# Reshaping a minibinder against a Halovivax thioredoxin

The starting design is a 64-residue minibinder that presents a beta sheet to its target, a thiol-disulfide isomerase-like thioredoxin from Halovivax. All structures and binding changes described here come from computer prediction, and none has been measured.

Target: MKRREAIAGAASLGVLGAGGALAVGGFPTFGSSGGSDQPQLDDPVTVPTVDLSWSDGEPITVPIDDTVTVLEFWATTCTVCPDAVPKVTAAADRTGEDVAFVAITAEDVGPDDFSPEYIEDTWREFGGGEWPIGYGTFEVQVKLTSAATPATAIIDADGVTQWTHTGIVSSETILEEIEAAGGTVR

Starting binder: QKTVYLRPKNDPDMKRYSFFFVSPDGEFIRVKVDAKTREEAEKYAEEYRKENGLGEPIFSYIVR

Computed backbone of the complex, before any changes:
């Protein structure tokens, strides 16, 4: 019998450096068999938010009740995010009030971590919308996108994840998936 | 989710490195290491990983 190849032993994270990750094969998908084939959160997750020019820094629970929640996973060190984030922002400009956008980073904010100003400035530089920015929580990223950045998750009003994507996605695809999840598209 | 601090920041030349693990029992662990170089930070994170029976980190970053 041939020696087992250590195929995953040399596997690298797909986006190298501090800002990105490609999940090595073997991450479980946490989806419900009675609903979507997509990964699911077990329960809503409350995350801290950054104190921003447009947001008061109050914690937010994702997914948002009775709302189509769009999560954009990013990092300040994510070199691909400048190509992805503006497309999500453009989609956000064409959705109804029944759709909410939240940016999520696993990066931390504090005296010895990133400053709120650095997070805000970088998000703006990437072309981000004026959304709440959740920080410091790793669970949501791992459960929904295997910690990939950039990545997008769309969760319907009943809290069921209907769509996830790792990498760059077009505004048109985001809008189609929002509408399929029950969100208003203009 | 659990945060572990391996070295407190005590030198302005140090930078903060974060390494992210998922334990065999599904716990989410962030390890923060203050170090002068990435190599030094990776050494401390590797020692923690081995002592705690963890797999490779699945995400990491540096605070500049």
């Amino acid at each position: 019998m041939k020696r087992r190849e250590a195929i995953a032993g040399a596997a690298s994270l797909g986006v190298l450096g501090a800002g990105g990750a490609l999940a090595v094969g073997g991450f479980p998908t946490f989806g419900s068999s009675g609903g979507s084939d997509q990964p699911q959160l077990d329960d809503p997750v409350t995350v801290p938010t950054v104190d921003l020019s447009w947001s008061d820094g109050e914690p937010i629970t994702v997914p948002i009740d009775d709302t189509v929640t769009v999560l954009e996973f990013w990092a300040t060190t994510c070199t691909v995010c400048p190509d992805a984030v503006p497309k999500v922002t453009a989609a956000a400009d064409r959705t109804g009030e029944d759709v909410a956008f939240v940016a999520i980073t696993a990066e931390d904010v504090g005296p010895d971590d990133f400053s709120p100003e650095y997070i805000e400035d970088t998000w703006r530089e990437f072309g981000g919308g004026e959304w709440p920015i959740g920080y410091g929580t790793f669970e949501v990223q791992v459960k929904l996108t295997s910690a990939a950045t950039p990545a997008t998750a769309i969760i319907d009003a009943d809290g069921v994840t209907q769509w996830t994507h790792t990498g760059i996605v077009s505004s048109e695809t985001i809008l189609e998936e929002i509408e399929a999840a029950g969100g208003t598209v203009r | 989710q659990k945060t572990v601090y391996l070295r407190p920041k005590n030198d302005p030349d140090m930078k903060r490195y974060s390494f992210f693990f998922v334990s065999p029992d599904g716990e989410f662990i962030r390890v923060k290491v203050d170090a002068k170089t990435r190599e030094e930070a990776e050494k401390y994170a590797e020692e923690y990983r081995k002592e705690n029976g963890l797999g490779e980190p699945i995400f990491s970053y540096i605070v500049r």

The binder's Phe20, Phe28 and Ile58 gather around the target's Phe138, with Phe28 also reaching Glu139, Val142 and Lys143 on a target helix. Nearby, the binder's Gln1 hydrogen bonds to the target backbone at Gly136 and Phe138, and its Arg30 does so at Ala106 and Gly136.

The rest of the site is an acidic target loop. The binder's Lys32 forms salt bridges with Asp108 and Asp113 there, and its Arg16 pairs with Asp113. On strand 4, the binder's Tyr61 and Val63 rest against the loop's Phe114, and Tyr61 also hydrogen bonds to the backbone of Asp108.

Each trial makes swaps in the working design, meaning the best binder so far.

1. Gln1Met + Arg16Leu + Phe28Tyr + Lys43Arg, compared with the starting design, is predicted to reduce affinity. The variant has no reliable placement, so its contacts cannot be read. Leucine cannot keep Arg16's salt bridge to the target's Asp113, and methionine lacks Gln1's hydrogen-bonding amide, but four swaps together leave the cause open.

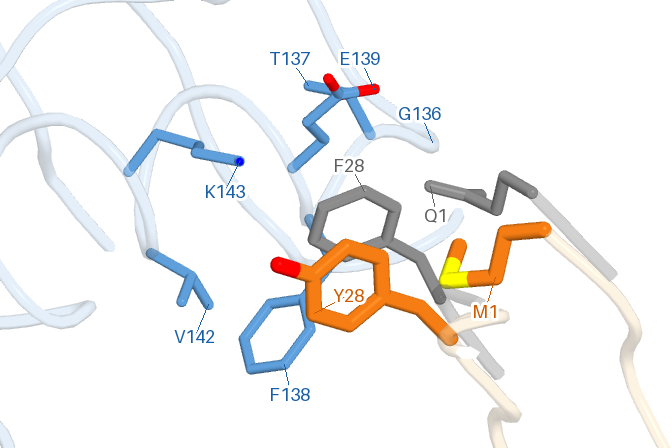
Phe28Tyr and Gln1Met near target residues Gly136, Phe138 and Val142, with old side chains in gray, new ones in orange and the target's residues in blue. Each close-up shows one of several predicted models, with close polar atoms joined by dashes; the text follows the consensus of the predictions, so the two can differ.

2. For Phe21Tyr + Phe28Arg + Ile58Leu + Phe59Val, the computed outcome is strongly negative for binding. All four original residues lay against or grazed the target, three of them at its Phe138. No dependable pose emerges. Trading the ring at position 28 for a charge, while reshaping other hydrophobic side chains, plausibly spoils that nonpolar patch.

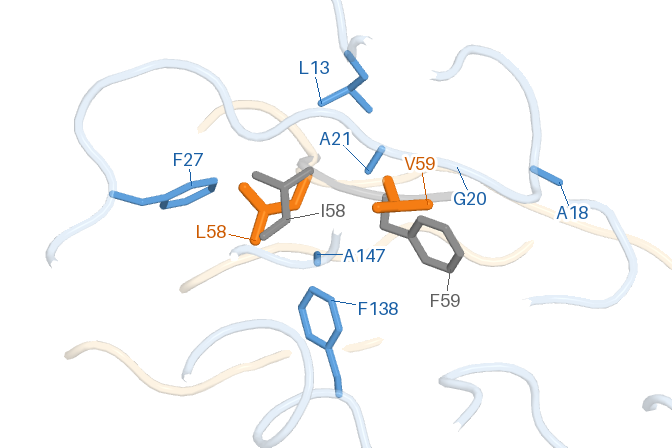
Ile58Leu and Phe59Val, with the variant laid onto the earlier design's pose, near target residues Phe138 and Ala147.

3. The Phe21Ile + Phe59His + Tyr61Phe variant is predicted to bind less tightly than the working design. The binder shifts: His59 meets the target's Phe138, while Ile21 makes no lasting contact. Phe61 lies against the target's Ala106 and Glu107, having lost tyrosine's backbone hydrogen bond and its contact with Phe114. The binder's Arg16 also loses its salt bridge, so a looser hold on the acidic loop may be the cost.

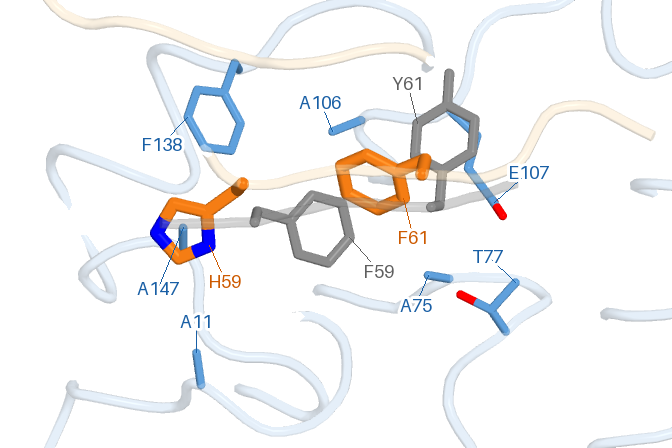
Tyr61Phe and Phe59His with target residues Ala75, Ala106, Glu107 and Phe138.

4. With Arg16Tyr + Ile58Ser + Phe59Tyr, the modelled binder binds more weakly. Its position on the target is uncertain. Tyrosine removes the charge that paired with the target's Asp113, and small, polar serine is a poor substitute for isoleucine against Phe138, so both parts of the site may suffer.

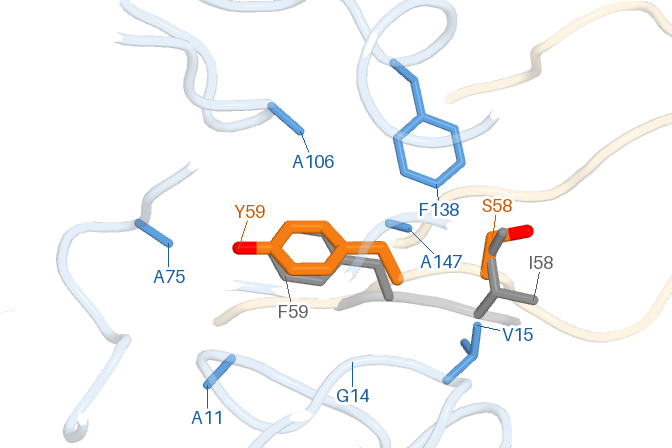
Phe59Tyr and Ile58Ser with target residues Ala75, Ala106, Phe138 and Ala147.

5. Once Phe20Tyr + Lys32Met is in the sequence, expected affinity is much lower. The prediction settles on no clear arrangement. Methionine has roughly lysine's reach but no charge to offer the target's Asp108 and Asp113, while Tyr20 brings a hydroxyl to a ring that sat against Ala106 and Phe138. Either could be responsible.

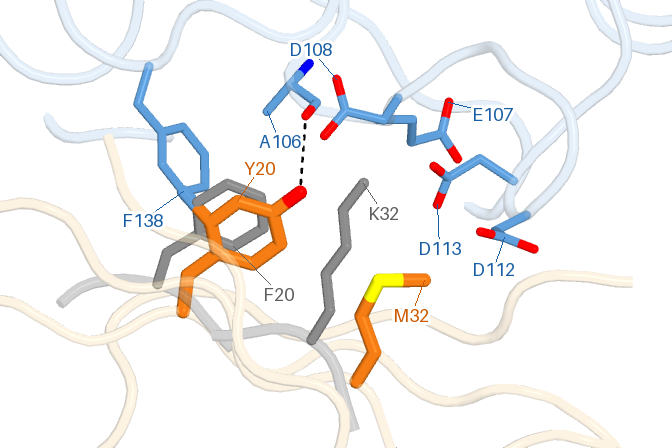
Phe20Tyr and Lys32Met with target residues Ala106, Asp108, Asp113 and Phe138.

6. Arg16Leu + Arg30His + Ile62Met + Val63Lys is predicted to roughly preserve affinity. Leu16 and His30 only graze the acidic loop, giving up a salt bridge and the backbone hydrogen bonds, respectively. Met62 remains marginal, and Lys63 keeps valine's contacts with the target's Asp113 and Phe114. In a shifted pose, the binder's Ile58 reaches the target's Ala147 and its Phe59 meets Phe138, which may offset the losses. The working design stays as it is.

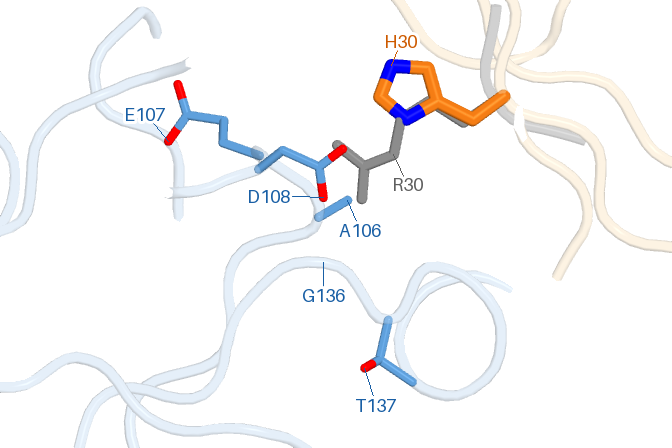
Arg30His with target residues Ala106, Asp108 and Gly136.

7. The computed result of Lys32Asp + Val63Ile is a large loss in binding. No trustworthy pose is found. Isoleucine adds just one carbon beside the target's Phe114, whereas aspartate puts a negative charge where lysine bridged the target's Asp108 and Asp113. Repulsion is the likelier explanation, though the swaps are not separated.

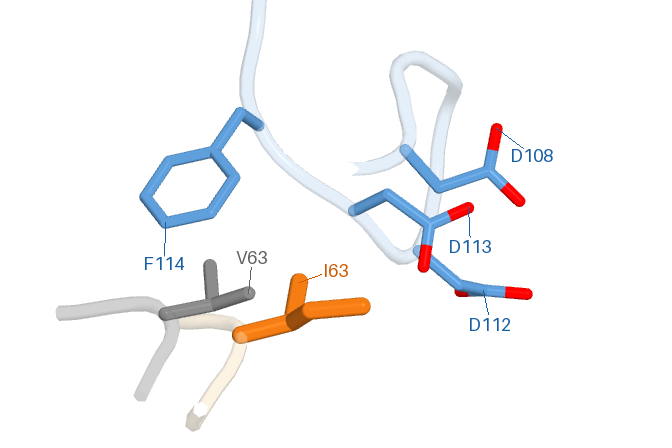
Val63Ile with target residues Asp108, Asp113 and Phe114.

8. The complex with Lys9Arg + Phe20Met + Tyr61Gln is predicted to be less tight. The binder cannot be placed with confidence. Position 9 only brushed the target's Asp112 and keeps its charge. The other swaps remove aromatic rings that faced the target's Phe138 and Phe114, and flexible side chains may cover those surfaces less well.

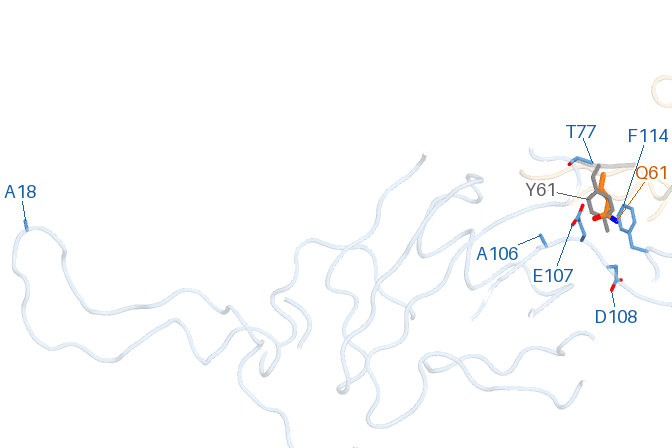
Tyr61Gln with target residues Glu107, Asp108 and Phe114.

9. The Gln1Met + Phe28Tyr binder is modelled as binding more strongly, and becomes the working design. Met1 trades backbone hydrogen bonds for packing against the target's Thr137 and Phe138. Tyr28 stays on Phe138, Glu139 and Val142 but leaves Lys143. Elsewhere, the binder's Val22 meets the target's Val142, its Phe59 meets Phe138, and its Arg30 exchanges backbone bonds for a salt bridge with Asp108. Fuller hydrophobic cover may explain the gain. Both swaps were in trial 1, which points to Arg16Leu, Lys43Arg or their combination as the problem there.

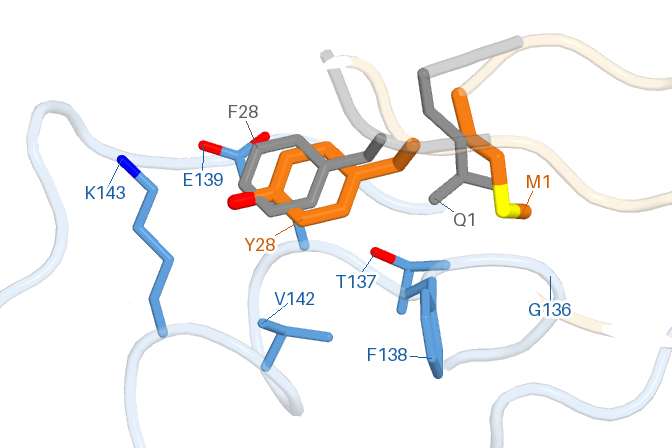
Phe28Tyr and Gln1Met with target residues Thr137, Phe138, Glu139 and Val142.

10. With Tyr61Arg + Ile62Tyr in place, predicted affinity is far lower. The pose becomes unreliable. Arginine might seem suited to an acidic loop, but it replaces a ring that both lay against the target's Phe114 and hydrogen bonded to the backbone of Asp108. Added bulk at position 62, previously at the fringe, could also contribute.

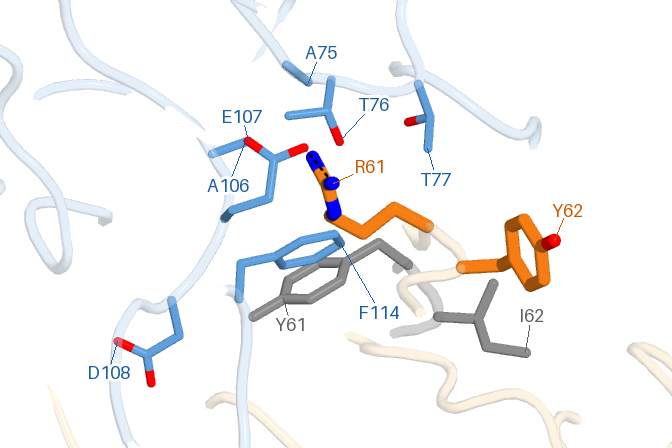
Tyr61Arg and Ile62Tyr with target residues Thr77, Glu107, Asp108 and Phe114.

11. Ile62Glu, compared with the working design, is predicted to enhance affinity, and is carried forward. This strand 4 position only skims the target's Thr77 and Phe114, before and after. The gain belongs to this one swap, but the contacts do not explain it.

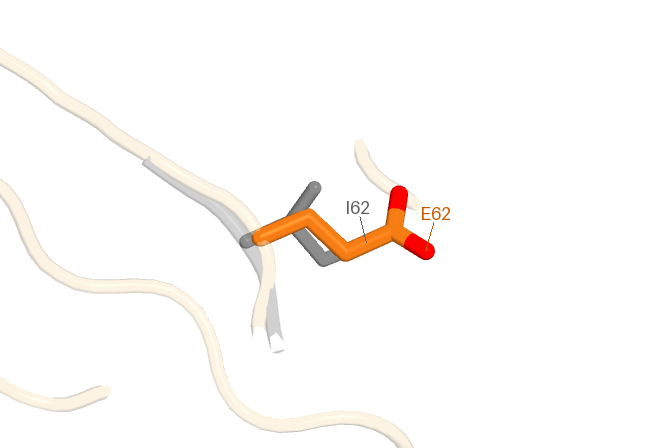
Ile62Glu, with no target residue close enough to be drawn.

12. For Pro24Asn + Arg30Lys + Lys32Met, the computed effect on binding is sharply negative. Position 24 stays clear of the target. In a shifted pose, Lys30 bridges the target's Asp108 and Asp113, while Met32 leans on Asp112. The binder's Arg16 switches from Asp113 to Asp112, its Phe20 leaves Ala106, and its Val63 leaves Phe114. A lysine at 30 apparently cannot stand in for one at 32, perhaps because the rearrangement costs packing.

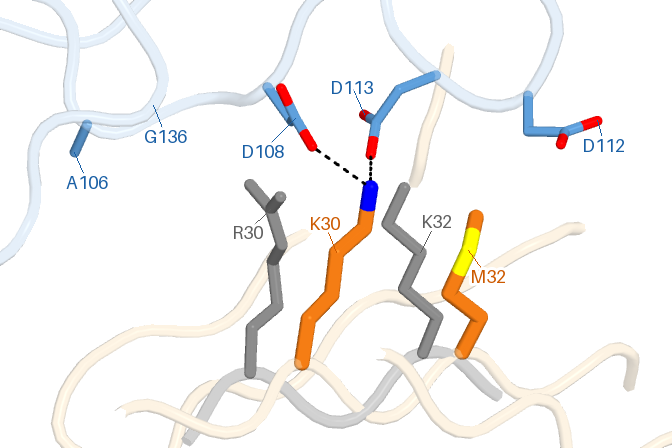
Arg30Lys and Lys32Met with target residues Asp108, Asp112 and Asp113.

13. The Val33Thr + Thr37Ser + Lys43Arg + Glu46Asp variant is predicted to bind more tightly, and all four swaps are kept. They lie in the binder's strand 3, the following loop and its helix, and none holds a steady target contact before or after. The pose shifts, and the binder's Arg30 loses its packing against the target's Asp108 while keeping the salt bridge. The contacts leave the gain unexplained, though an effect through the binder's own fold is possible.

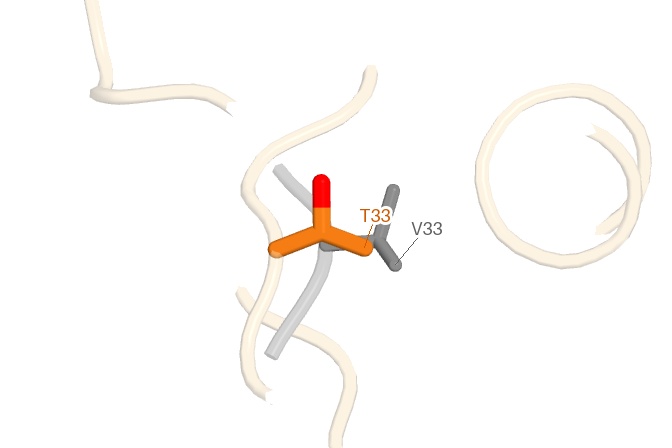
Val33Thr, with no target residue near enough to show.

14. Met1Gln + Tyr28Phe + Thr33Val + Asp46Glu gives a binder that is expected to bind more weakly. These swaps restore four starting residues, of which Val33 and Glu46 lie off the interface. Gln1 and Arg30 recover their hydrogen bonds to the target backbone, and Phe28 regains the target's Lys143. However, the binder's Val22 leaves Val142, its Phe59 leaves Ala75, and Arg30 loses its salt bridge. As in trial 9, packing and charge pairing seem to be worth more here than those backbone bonds.

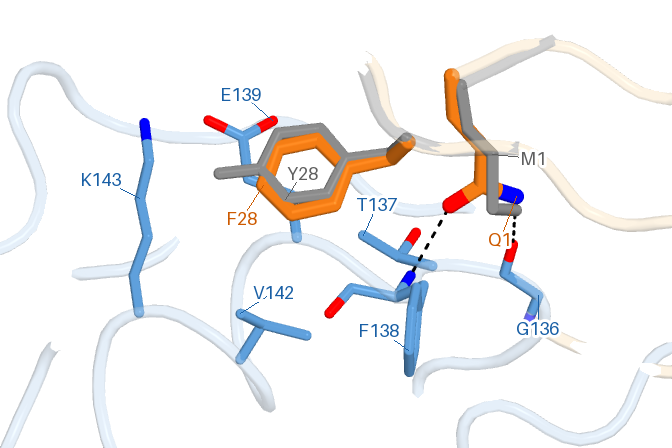
Tyr28Phe and Met1Gln, with the old binder laid onto the new pose, near target residues Gly136, Phe138, Val142 and Lys143.

15. Once Ser18Val + Asp34Tyr + Ser37Thr is introduced, predicted affinity is higher, making this the working design. Positions 18 and 37 remain out of contact. On strand 3, Asp34 had no steady partner, whereas Tyr34 hydrogen bonds to the target's Asp112. The new contact may help, as may removing a negative charge near the acidic loop, although valine's preference for strands could also matter.

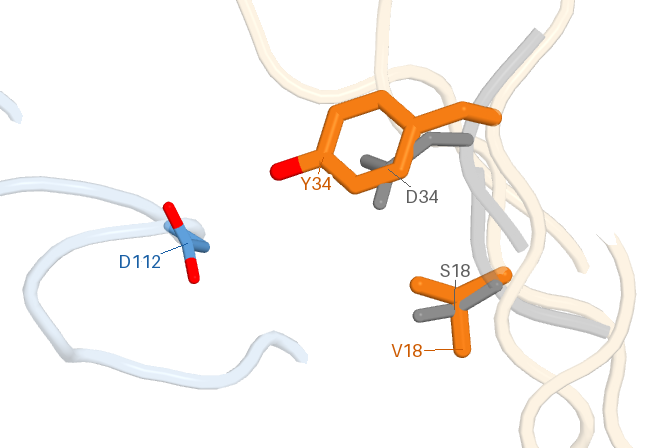
Asp34Tyr and Ser18Val with target residue Asp112.

16. Tyr34Phe is predicted to leave affinity about where it was. Without the hydroxyl, the ring rests against the target's Asp112 instead of hydrogen bonding to it, and the binder's Arg16 stops packing against that residue. The hydrogen bond therefore looks dispensable. The working design keeps tyrosine.

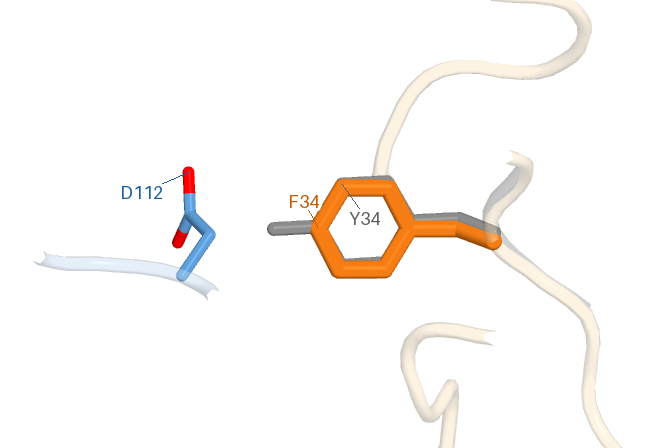
Tyr34Phe with target residue Asp112.

17. For Arg16Pro, the computed outcome is negative for binding. Arginine lay along the target's Asp112 and formed a salt bridge with Asp113, whereas proline only brushes Asp112. A new hydrogen bond from the binder's Tyr61 to Asp113 does not make up the difference. The lost charge may matter, but trial 6 tolerated leucine here alongside other swaps, so proline's poor fit in a beta strand may contribute too.

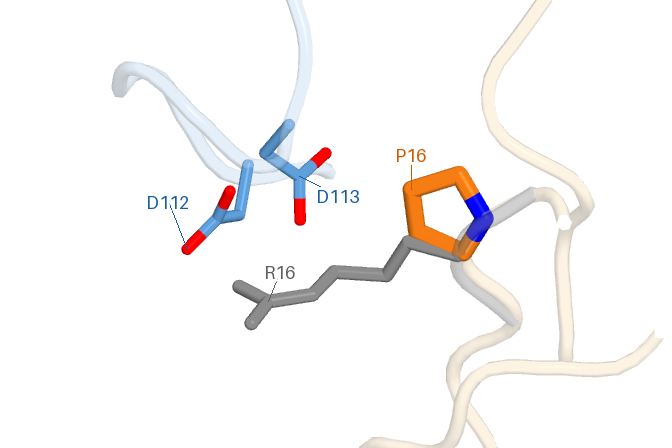
Arg16Pro with target residues Asp112 and Asp113.

The best design overall is the one from trial 15. It is predicted to bind far better than the start, with a confidently modelled interface, and carries Gln1Met + Ser18Val + Phe28Tyr + Val33Thr + Asp34Tyr + Lys43Arg + Glu46Asp + Ile62Glu.

Final binder: MKTVYLRPKNDPDMKRYVFFFVSPDGEYIRVKTYAKTREEAERYADEYRKENGLGEPIFSYEVR

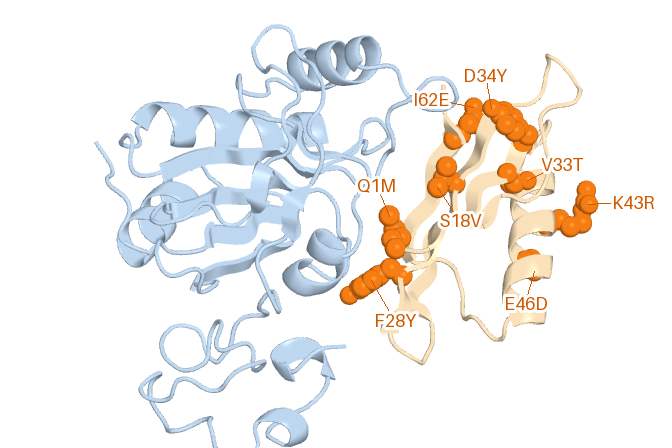
The whole final complex, with the target in pale blue, the binder in pale orange and the side chains that differ from the start as orange spheres.

So what does this target want? The predictions favor hydrophobic cover around its Phe138, supplied by the binder's Met1, Phe20, Ile58 and Phe59, with Val22 and Tyr28 against the target helix at Val142. Methionine at 1 and tyrosine at 28 are supported as a pair.

At the acidic loop, the predictions favor positive charge from the binder's Arg16, Arg30 and especially Lys32, since every variant lacking that lysine fared much worse. They also favor Tyr61 and Val63 against the target's Phe114, either tyrosine or phenylalanine at binder position 34, and glutamate over isoleucine at 62.

The changes to avoid, on these predictions, are neutralizing or reversing the charge at 32, replacing Phe20 or Tyr61, putting charged or small polar side chains into the hydrophobic patch, and placing proline at 16. Only the last was tested alone, so the others are inferences from groups of swaps.